# Nanobody Recognition of an Archaeal HEPN Domain-Containing Protein

The target, a HEPN domain-containing protein from Archaea: MDIEECYSKGFIRKTSIDKELMKSLVKMSESKIIAINSAKIDEITISAYVSMAYDALREILEAICIGKGYKVTSHQCIGELLKTITLNFEYVEFDRMRYIRNGINYYGKEIDLEQGKELLQKILALRVKIKERELKN

The starting nanobody binder, numbered sequentially along its chain: QVQLQESGGGLVQPGGSLRLSCAASGSISSLSRMGWYRQPPGKQREWVATIFRNGIAVYADSVKGRFAISRDNAKNTVYLQMNDLKPEDTAVYYCNASDLSSSSWGQGTQVTVSS

All structures, and all gains, losses and ties, were computed rather than measured.

## 1. Positions 52, 53, 58 and 100

The first variant changed binder phenylalanine 52 to serine, arginine 53 to histidine, valine 58 to tyrosine and leucine 100 to tryptophan. The originals touched, respectively, the target's Ile33, Asn37 and Leu124; Ser38; Ala125; and Lys27, Glu30 and Ile34. Together the swaps were expected to hurt badly. No reliable complex emerged, and no single swap could be blamed.

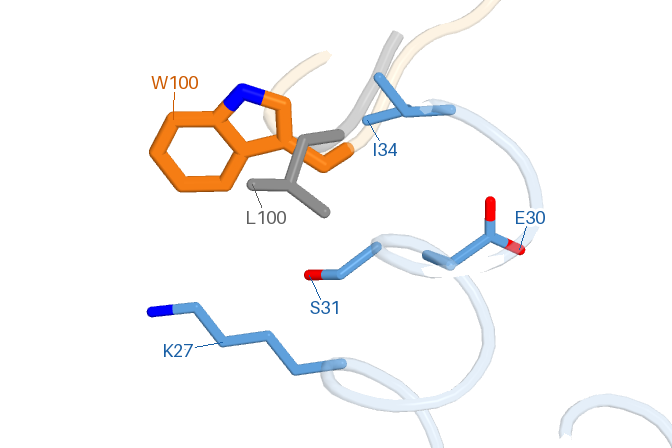
Binder leucine 100 (gray) to tryptophan (orange), overlaid on the starting pose beside target Lys27, Glu30 and Ile34 (blue). The close-ups each come from a single predicted structure, whose polar contacts are dashed; the text follows the consensus of the predictions, so the two can differ.

## 2. Position 52

Swapping binder phenylalanine 52 to threonine removed the ring lying against target Ile33, Asn37 and Leu124. This alone was expected to hurt greatly. Threonine met target Val128 instead, and binder Arg53 lost its hydrogen bond to target Ser38. A small side chain probably could not span the two helices that the ring had bridged.

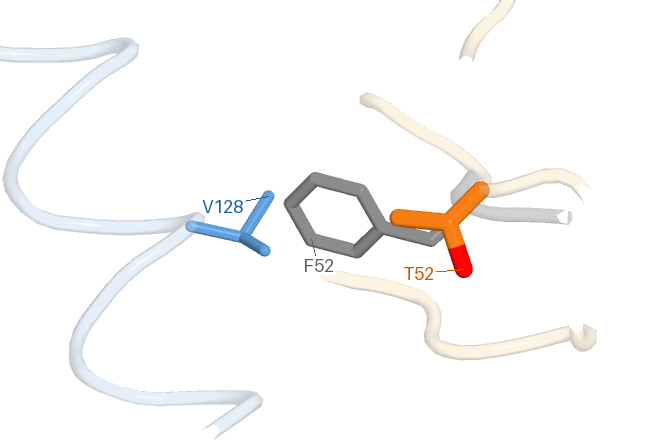
Binder phenylalanine 52 to threonine, overlaid in the variant's pose beside target Val128.

## 3. Position 33

Changing binder arginine 33 to lysine altered a residue salt-bridged to target Glu30 and near the like-charged target Arg127. Little effect was expected, and the starting design remained the current lead. Lysine reproduced both relationships, suggesting that either positive side chain served.

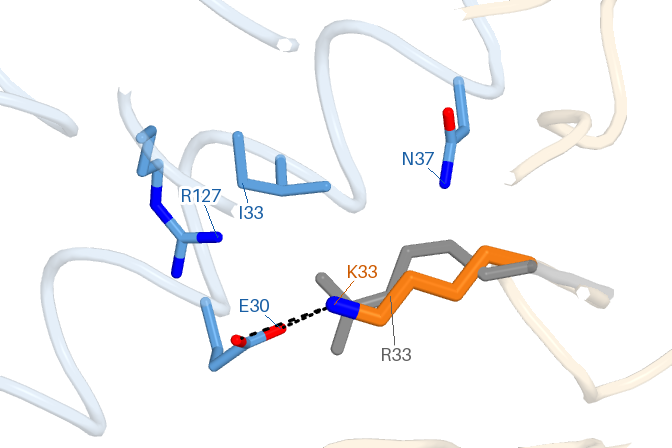
Binder arginine 33 to lysine, with target Glu30 and Arg127.

## 4. Positions 32 and 58

This variant changed binder serine 32 to tyrosine and valine 58 to isoleucine. The serine's backbone had hydrogen-bonded to target Asn37, while the valine rested on target Ala125. Expected to help greatly, the pair became the current lead.

Tyrosine kept the backbone bond, hydrogen-bonded to target Glu30 and lay against target Ile34 and Asn37. Isoleucine, one carbon larger, reached target Gln121 and Leu124 as well as Ala125. Fuller coverage of both helices probably contributed, although neither swap was tested alone.

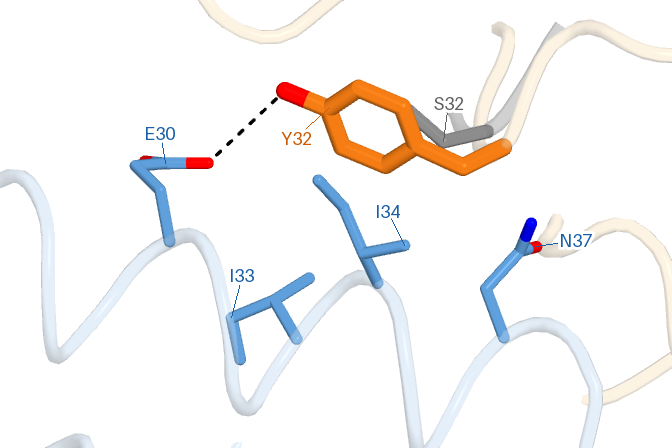
Binder serine 32 to tyrosine, with target Glu30, Ile34 and Asn37.

## 5. Position 56

The swap of binder isoleucine 56 to leucine reshaped a side chain that only grazed target Ile36, Ile41, Leu120, Gln121 and Leu124. It was expected to make little difference and was not kept. Leucine settled against target Leu120 and Gln121, but closer contact brought no evident benefit.

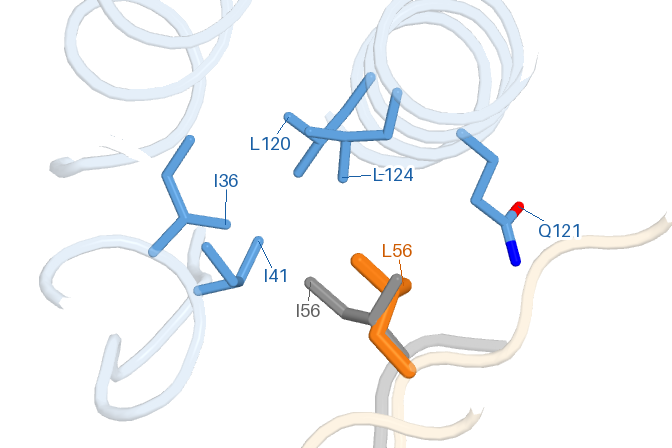
Binder isoleucine 56 to leucine, with target Leu120, Gln121 and Leu124.

## 6. Position 100

Changing binder leucine 100 to serine shortened a CDR3 residue that leaned on target Glu30 and Ile34. The swap was expected to help and entered the current lead. Serine retained only the Ile34 contact, so packing did not explain the gain. A small polar group may have been a better neighbor for the charged glutamate.

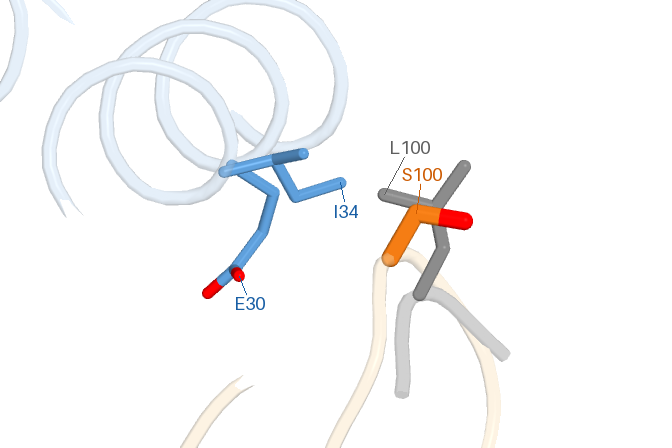
Binder leucine 100 to serine, with target Glu30 and Ile34.

## 7. Positions 32, 53, 56 and 57

Four binder swaps came together: tyrosine 32 to asparagine, arginine 53 to lysine, isoleucine 56 to leucine and alanine 57 to isoleucine. Tyrosine had touched target Ile34 and, like arginine, made a backbone hydrogen bond to target Asn37. Isoleucine skimmed the patch around target Leu120, and alanine's backbone bonded to target Gln121. The combination was expected to help and became the current lead.

Binder positions 53 and 57 kept their backbone bonds, while Asn32 and Leu56 made only glancing contact. In the framework, binder Arg45 gained a salt bridge to target Glu132, Gln44 bonded to the backbone of target Arg133, and Trp47 met target Lys129. Binder Asp61 lost its bridge to that lysine, and Phe52 lost contact with target Ile33. The benefit may have come from this reseating, which no single swap could claim.

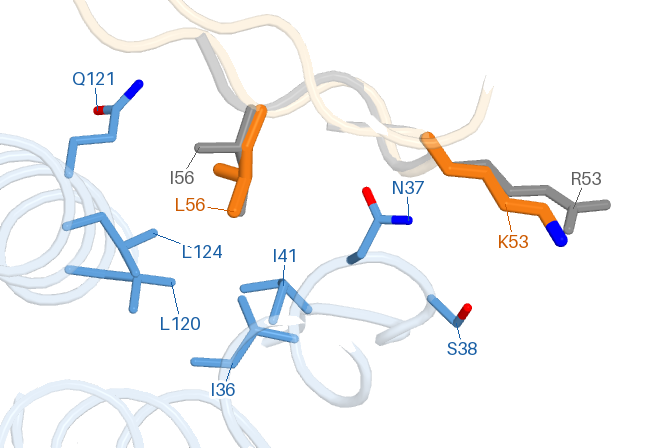
Binder isoleucine 56 to leucine and arginine 53 to lysine, with target Asn37, Leu120 and Gln121.

## 8. Position 52

Swapping binder phenylalanine 52 to lysine replaced the ring resting on target Asn37 and Leu124. It was expected to hurt severely. The binder found no dependable placement, plausibly because a flexible, charged chain substituted poorly for a flat nonpolar surface.

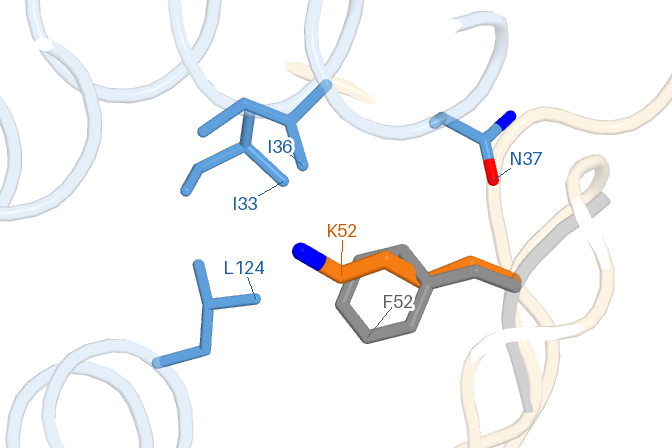
Binder phenylalanine 52 to lysine, overlaid on the lead's pose beside target Asn37 and Leu124.

## 9. Position 58

Changing binder isoleucine 58 to alanine trimmed the side chain covering target Gln121, Leu124 and Ala125. The truncation was expected to hurt greatly. Alanine reached only Ala125, and the links from binder Gln44 and Arg45 disappeared, although the bridge from binder Asp61 returned. Isoleucine's bulk apparently helped seat the wider interface.

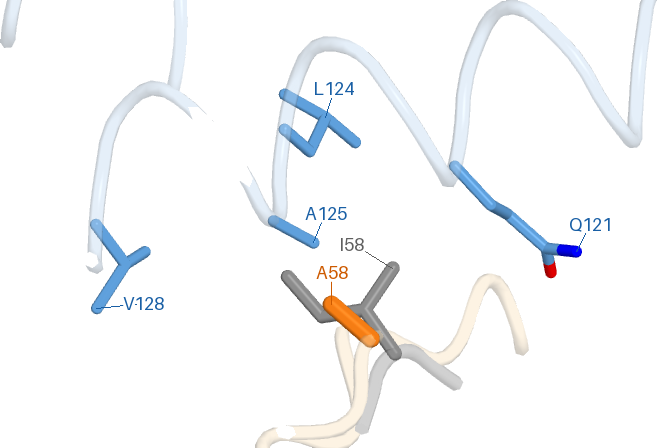
Binder isoleucine 58 to alanine, with target Gln121, Leu124 and Ala125.

## 10. Positions 33, 52, 59 and 99

This variant changed binder arginine 33 to leucine, phenylalanine 52 to serine, tyrosine 59 to asparagine and aspartate 99 to phenylalanine. Arginine had engaged target Glu30 and Ile33, and phenylalanine target Asn37 and Leu124; the others brushed target Ala125 and Ile34, respectively. The set was expected to hurt badly. The binder moved, placing its Leu33 on target Ile3 and its Ser52 on target Glu4, perhaps because the ring no longer anchored it.

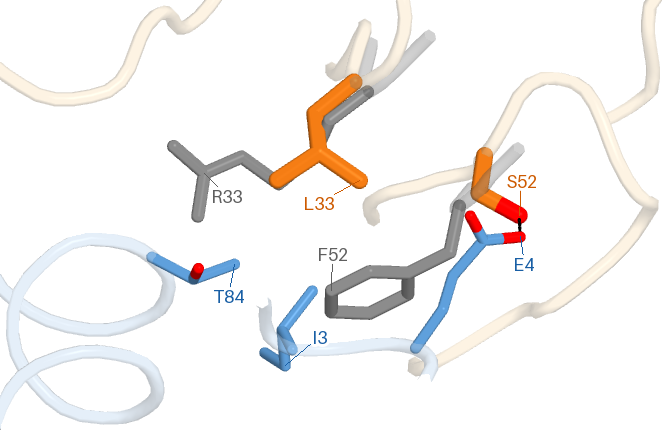
Binder arginine 33 to leucine and phenylalanine 52 to serine, overlaid in the variant's pose beside target Ile3 and Glu4.

## 11. Positions 52 and 54

The binder swaps were phenylalanine 52 to glutamate and asparagine 54 to serine. The ring had covered target Asn37 and Leu124, while the asparagine hydrogen-bonded to the target backbone at Ile36, Asn37 and Ala39. Jointly they were expected to hurt greatly. No convincing arrangement was found; burying a charge, shortening a hydrogen-bonding side chain, or both could have been responsible.

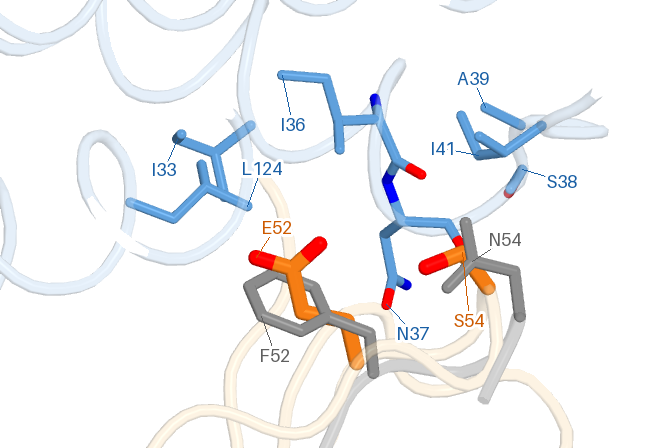
Binder asparagine 54 to serine and phenylalanine 52 to glutamate, overlaid on the lead's pose beside target Ile36, Asn37 and Leu124.

## 12. Positions 33, 52, 53 and 54

Next came binder arginine 33 to lysine, phenylalanine 52 to isoleucine, lysine 53 to leucine and asparagine 54 to phenylalanine. Arginine had paired with target Glu30, and the other three surrounded target Asn37. The expectation was that these swaps would hurt severely. The modelled placement was uncertain, but hydrophobicity alone seemed unable to replace the loop's shape and hydrogen bonds.

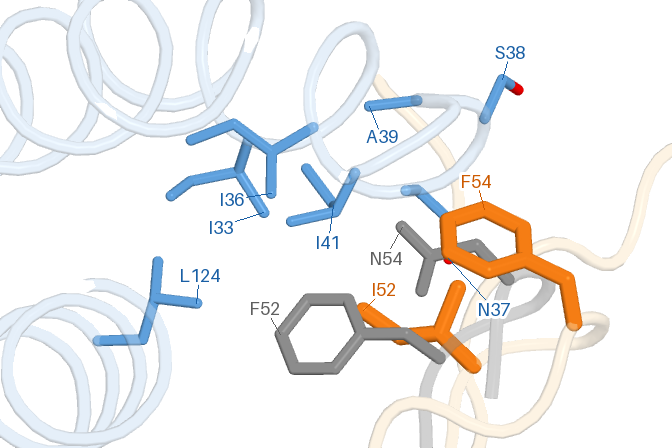
Binder asparagine 54 to phenylalanine and phenylalanine 52 to isoleucine, overlaid on the lead's pose beside target Asn37, Ala39 and Leu124.

## 13. Positions 33 and 58

This variant changed binder arginine 33 to lysine, opposite target Glu30, and isoleucine 58 to methionine, against target Gln121, Leu124 and Ala125. It was expected to hurt greatly and gave no trustworthy complex. Because lysine had been tolerated in the starting design, suspicion fell on methionine, which is longer and more flexible than isoleucine.

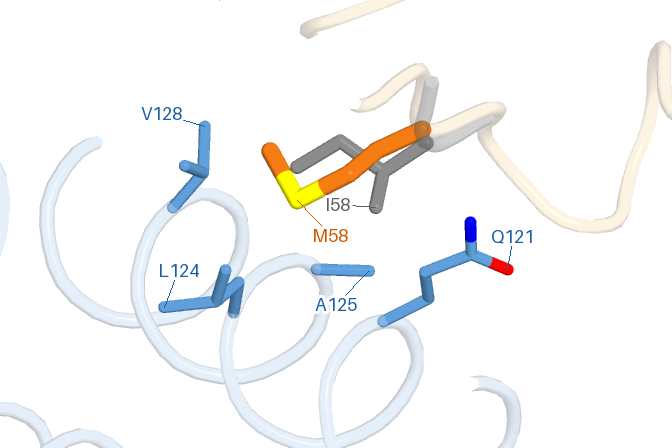
Binder isoleucine 58 to methionine, with target Gln121, Leu124 and Ala125.

## 14. Positions 33 and 59

Binder arginine 33 to tyrosine was paired with tyrosine 59 to tryptophan. The arginine had contacted target Glu30 and Ile33, while the old tyrosine skimmed target Ala125. The pair was expected to hurt. Binder Tyr33 traded the salt bridge for a hydrogen bond and packing, and Trp59 remained peripheral. These contacts did not clearly explain the loss.

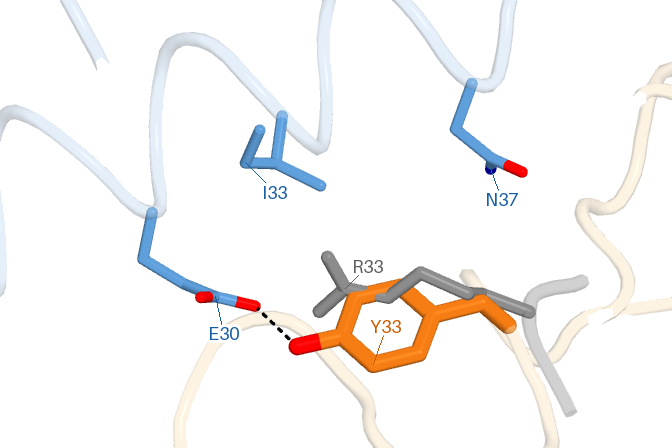
Binder arginine 33 to tyrosine, with target Glu30 and Ile33.

## 15. Position 32

Swapping binder asparagine 32 to serine restored the starting residue at a point of faint contact with target Asn37. Expected neither to help nor to hurt, it was set aside. Serine touched just as lightly, suggesting that asparagine offered nothing special here.

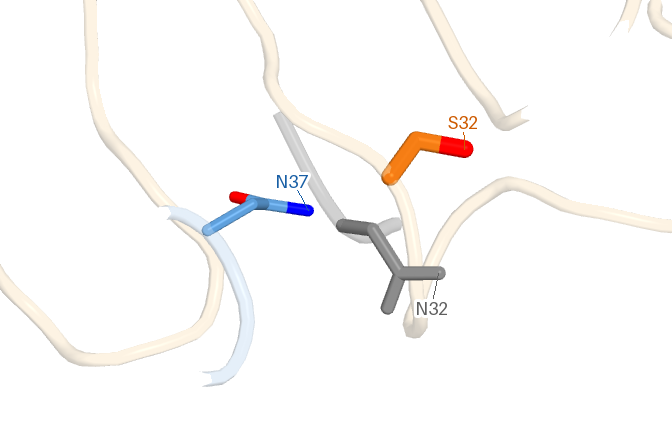
Binder asparagine 32 to serine, with target Asn37.

## 16. Positions 53, 54, 56 and 58

The binder swaps were lysine 53 to glutamine, asparagine 54 to glycine, leucine 56 to glutamate and isoleucine 58 to alanine. The first two residues had held target Asn37; leucine grazed, and isoleucine pressed against, target Gln121 and Leu124. The variant was expected to hurt badly, and its position on the target was unresolved. Alanine alone had already been costly, and losing asparagine's amide may have compounded the damage.

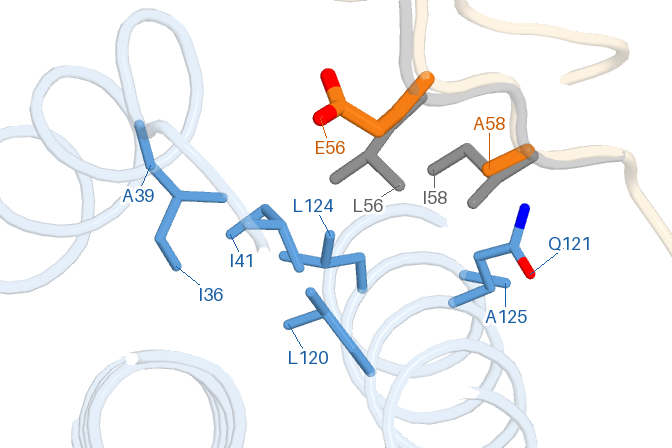
Binder leucine 56 to glutamate and isoleucine 58 to alanine, overlaid on the lead's pose beside target Gln121, Leu124 and Ala125.

## 17. Positions 33 and 53

Changing binder arginine 33 to methionine and lysine 53 to glutamine neutralized residues touching target Glu30 and Asn37, respectively. No appreciable change was expected, so the current lead stood. Methionine lay against target Ile33 and Asn37, while glutamine kept the backbone bond to Asn37 and added a side-chain one. The salt bridge was apparently dispensable, or offset by these contacts.

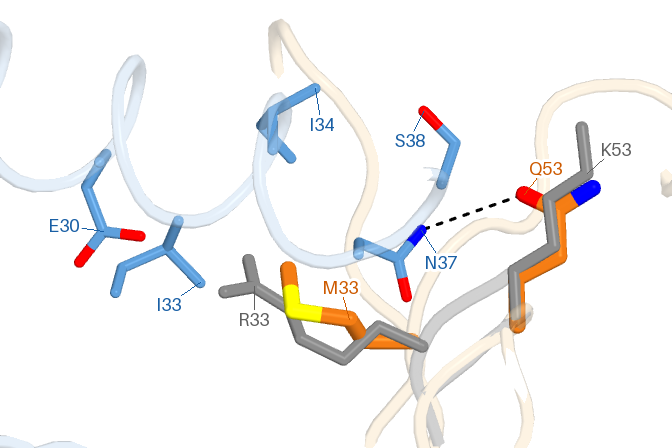
Binder arginine 33 to methionine and lysine 53 to glutamine, with target Glu30, Ile33 and Asn37.

## The resulting design

Variant 7 was the best overall, with a large predicted advantage over the start: QVQLQESGGGLVQPGGSLRLSCAASGSISSLNRMGWYRQPPGKQREWVATIFKNGLIIYADSVKGRFAISRDNAKNTVYLQMNDLKPEDTAVYYCNASDSSSSSWGQGTQVTVSS

It carried the new binder residues Asn32, Lys53, Leu56, Ile57, Ile58 and Ser100, and its interface was modelled with confidence.

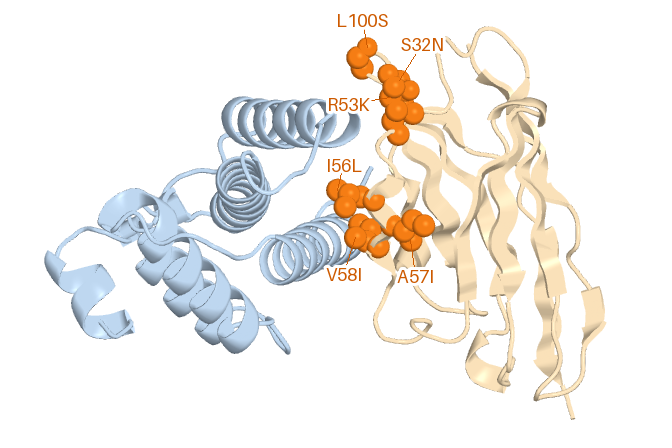
The whole final complex, with the target pale blue, the binder pale orange and the changed side chains as orange spheres.

## What the predictions favored

The predictions favored a fitted hydrophobic core: the ring of binder Phe52 against target Asn37 and Leu124, and branched binder Ile58 against target Gln121, Leu124 and Ala125. Beside it, the amide of binder Asn54 bonded to the target backbone, although its importance was never isolated. Binder positions 53 and 57 supplied backbone hydrogen bonds that survived side-chain changes, and framework Tyr37, Gln44, Arg45 and Trp47 extended the interface toward target Arg133.

At the binder's periphery, small polar serine was preferred to leucine at 100, serine and asparagine were equivalent at 32, and 56 accepted leucine or isoleucine. Position 33 tolerated long, flexible side chains, charged or not. The predictions argued most strongly against putting small or charged residues at 52, shrinking 58 to alanine, and assuming that extra contacts meant a better design.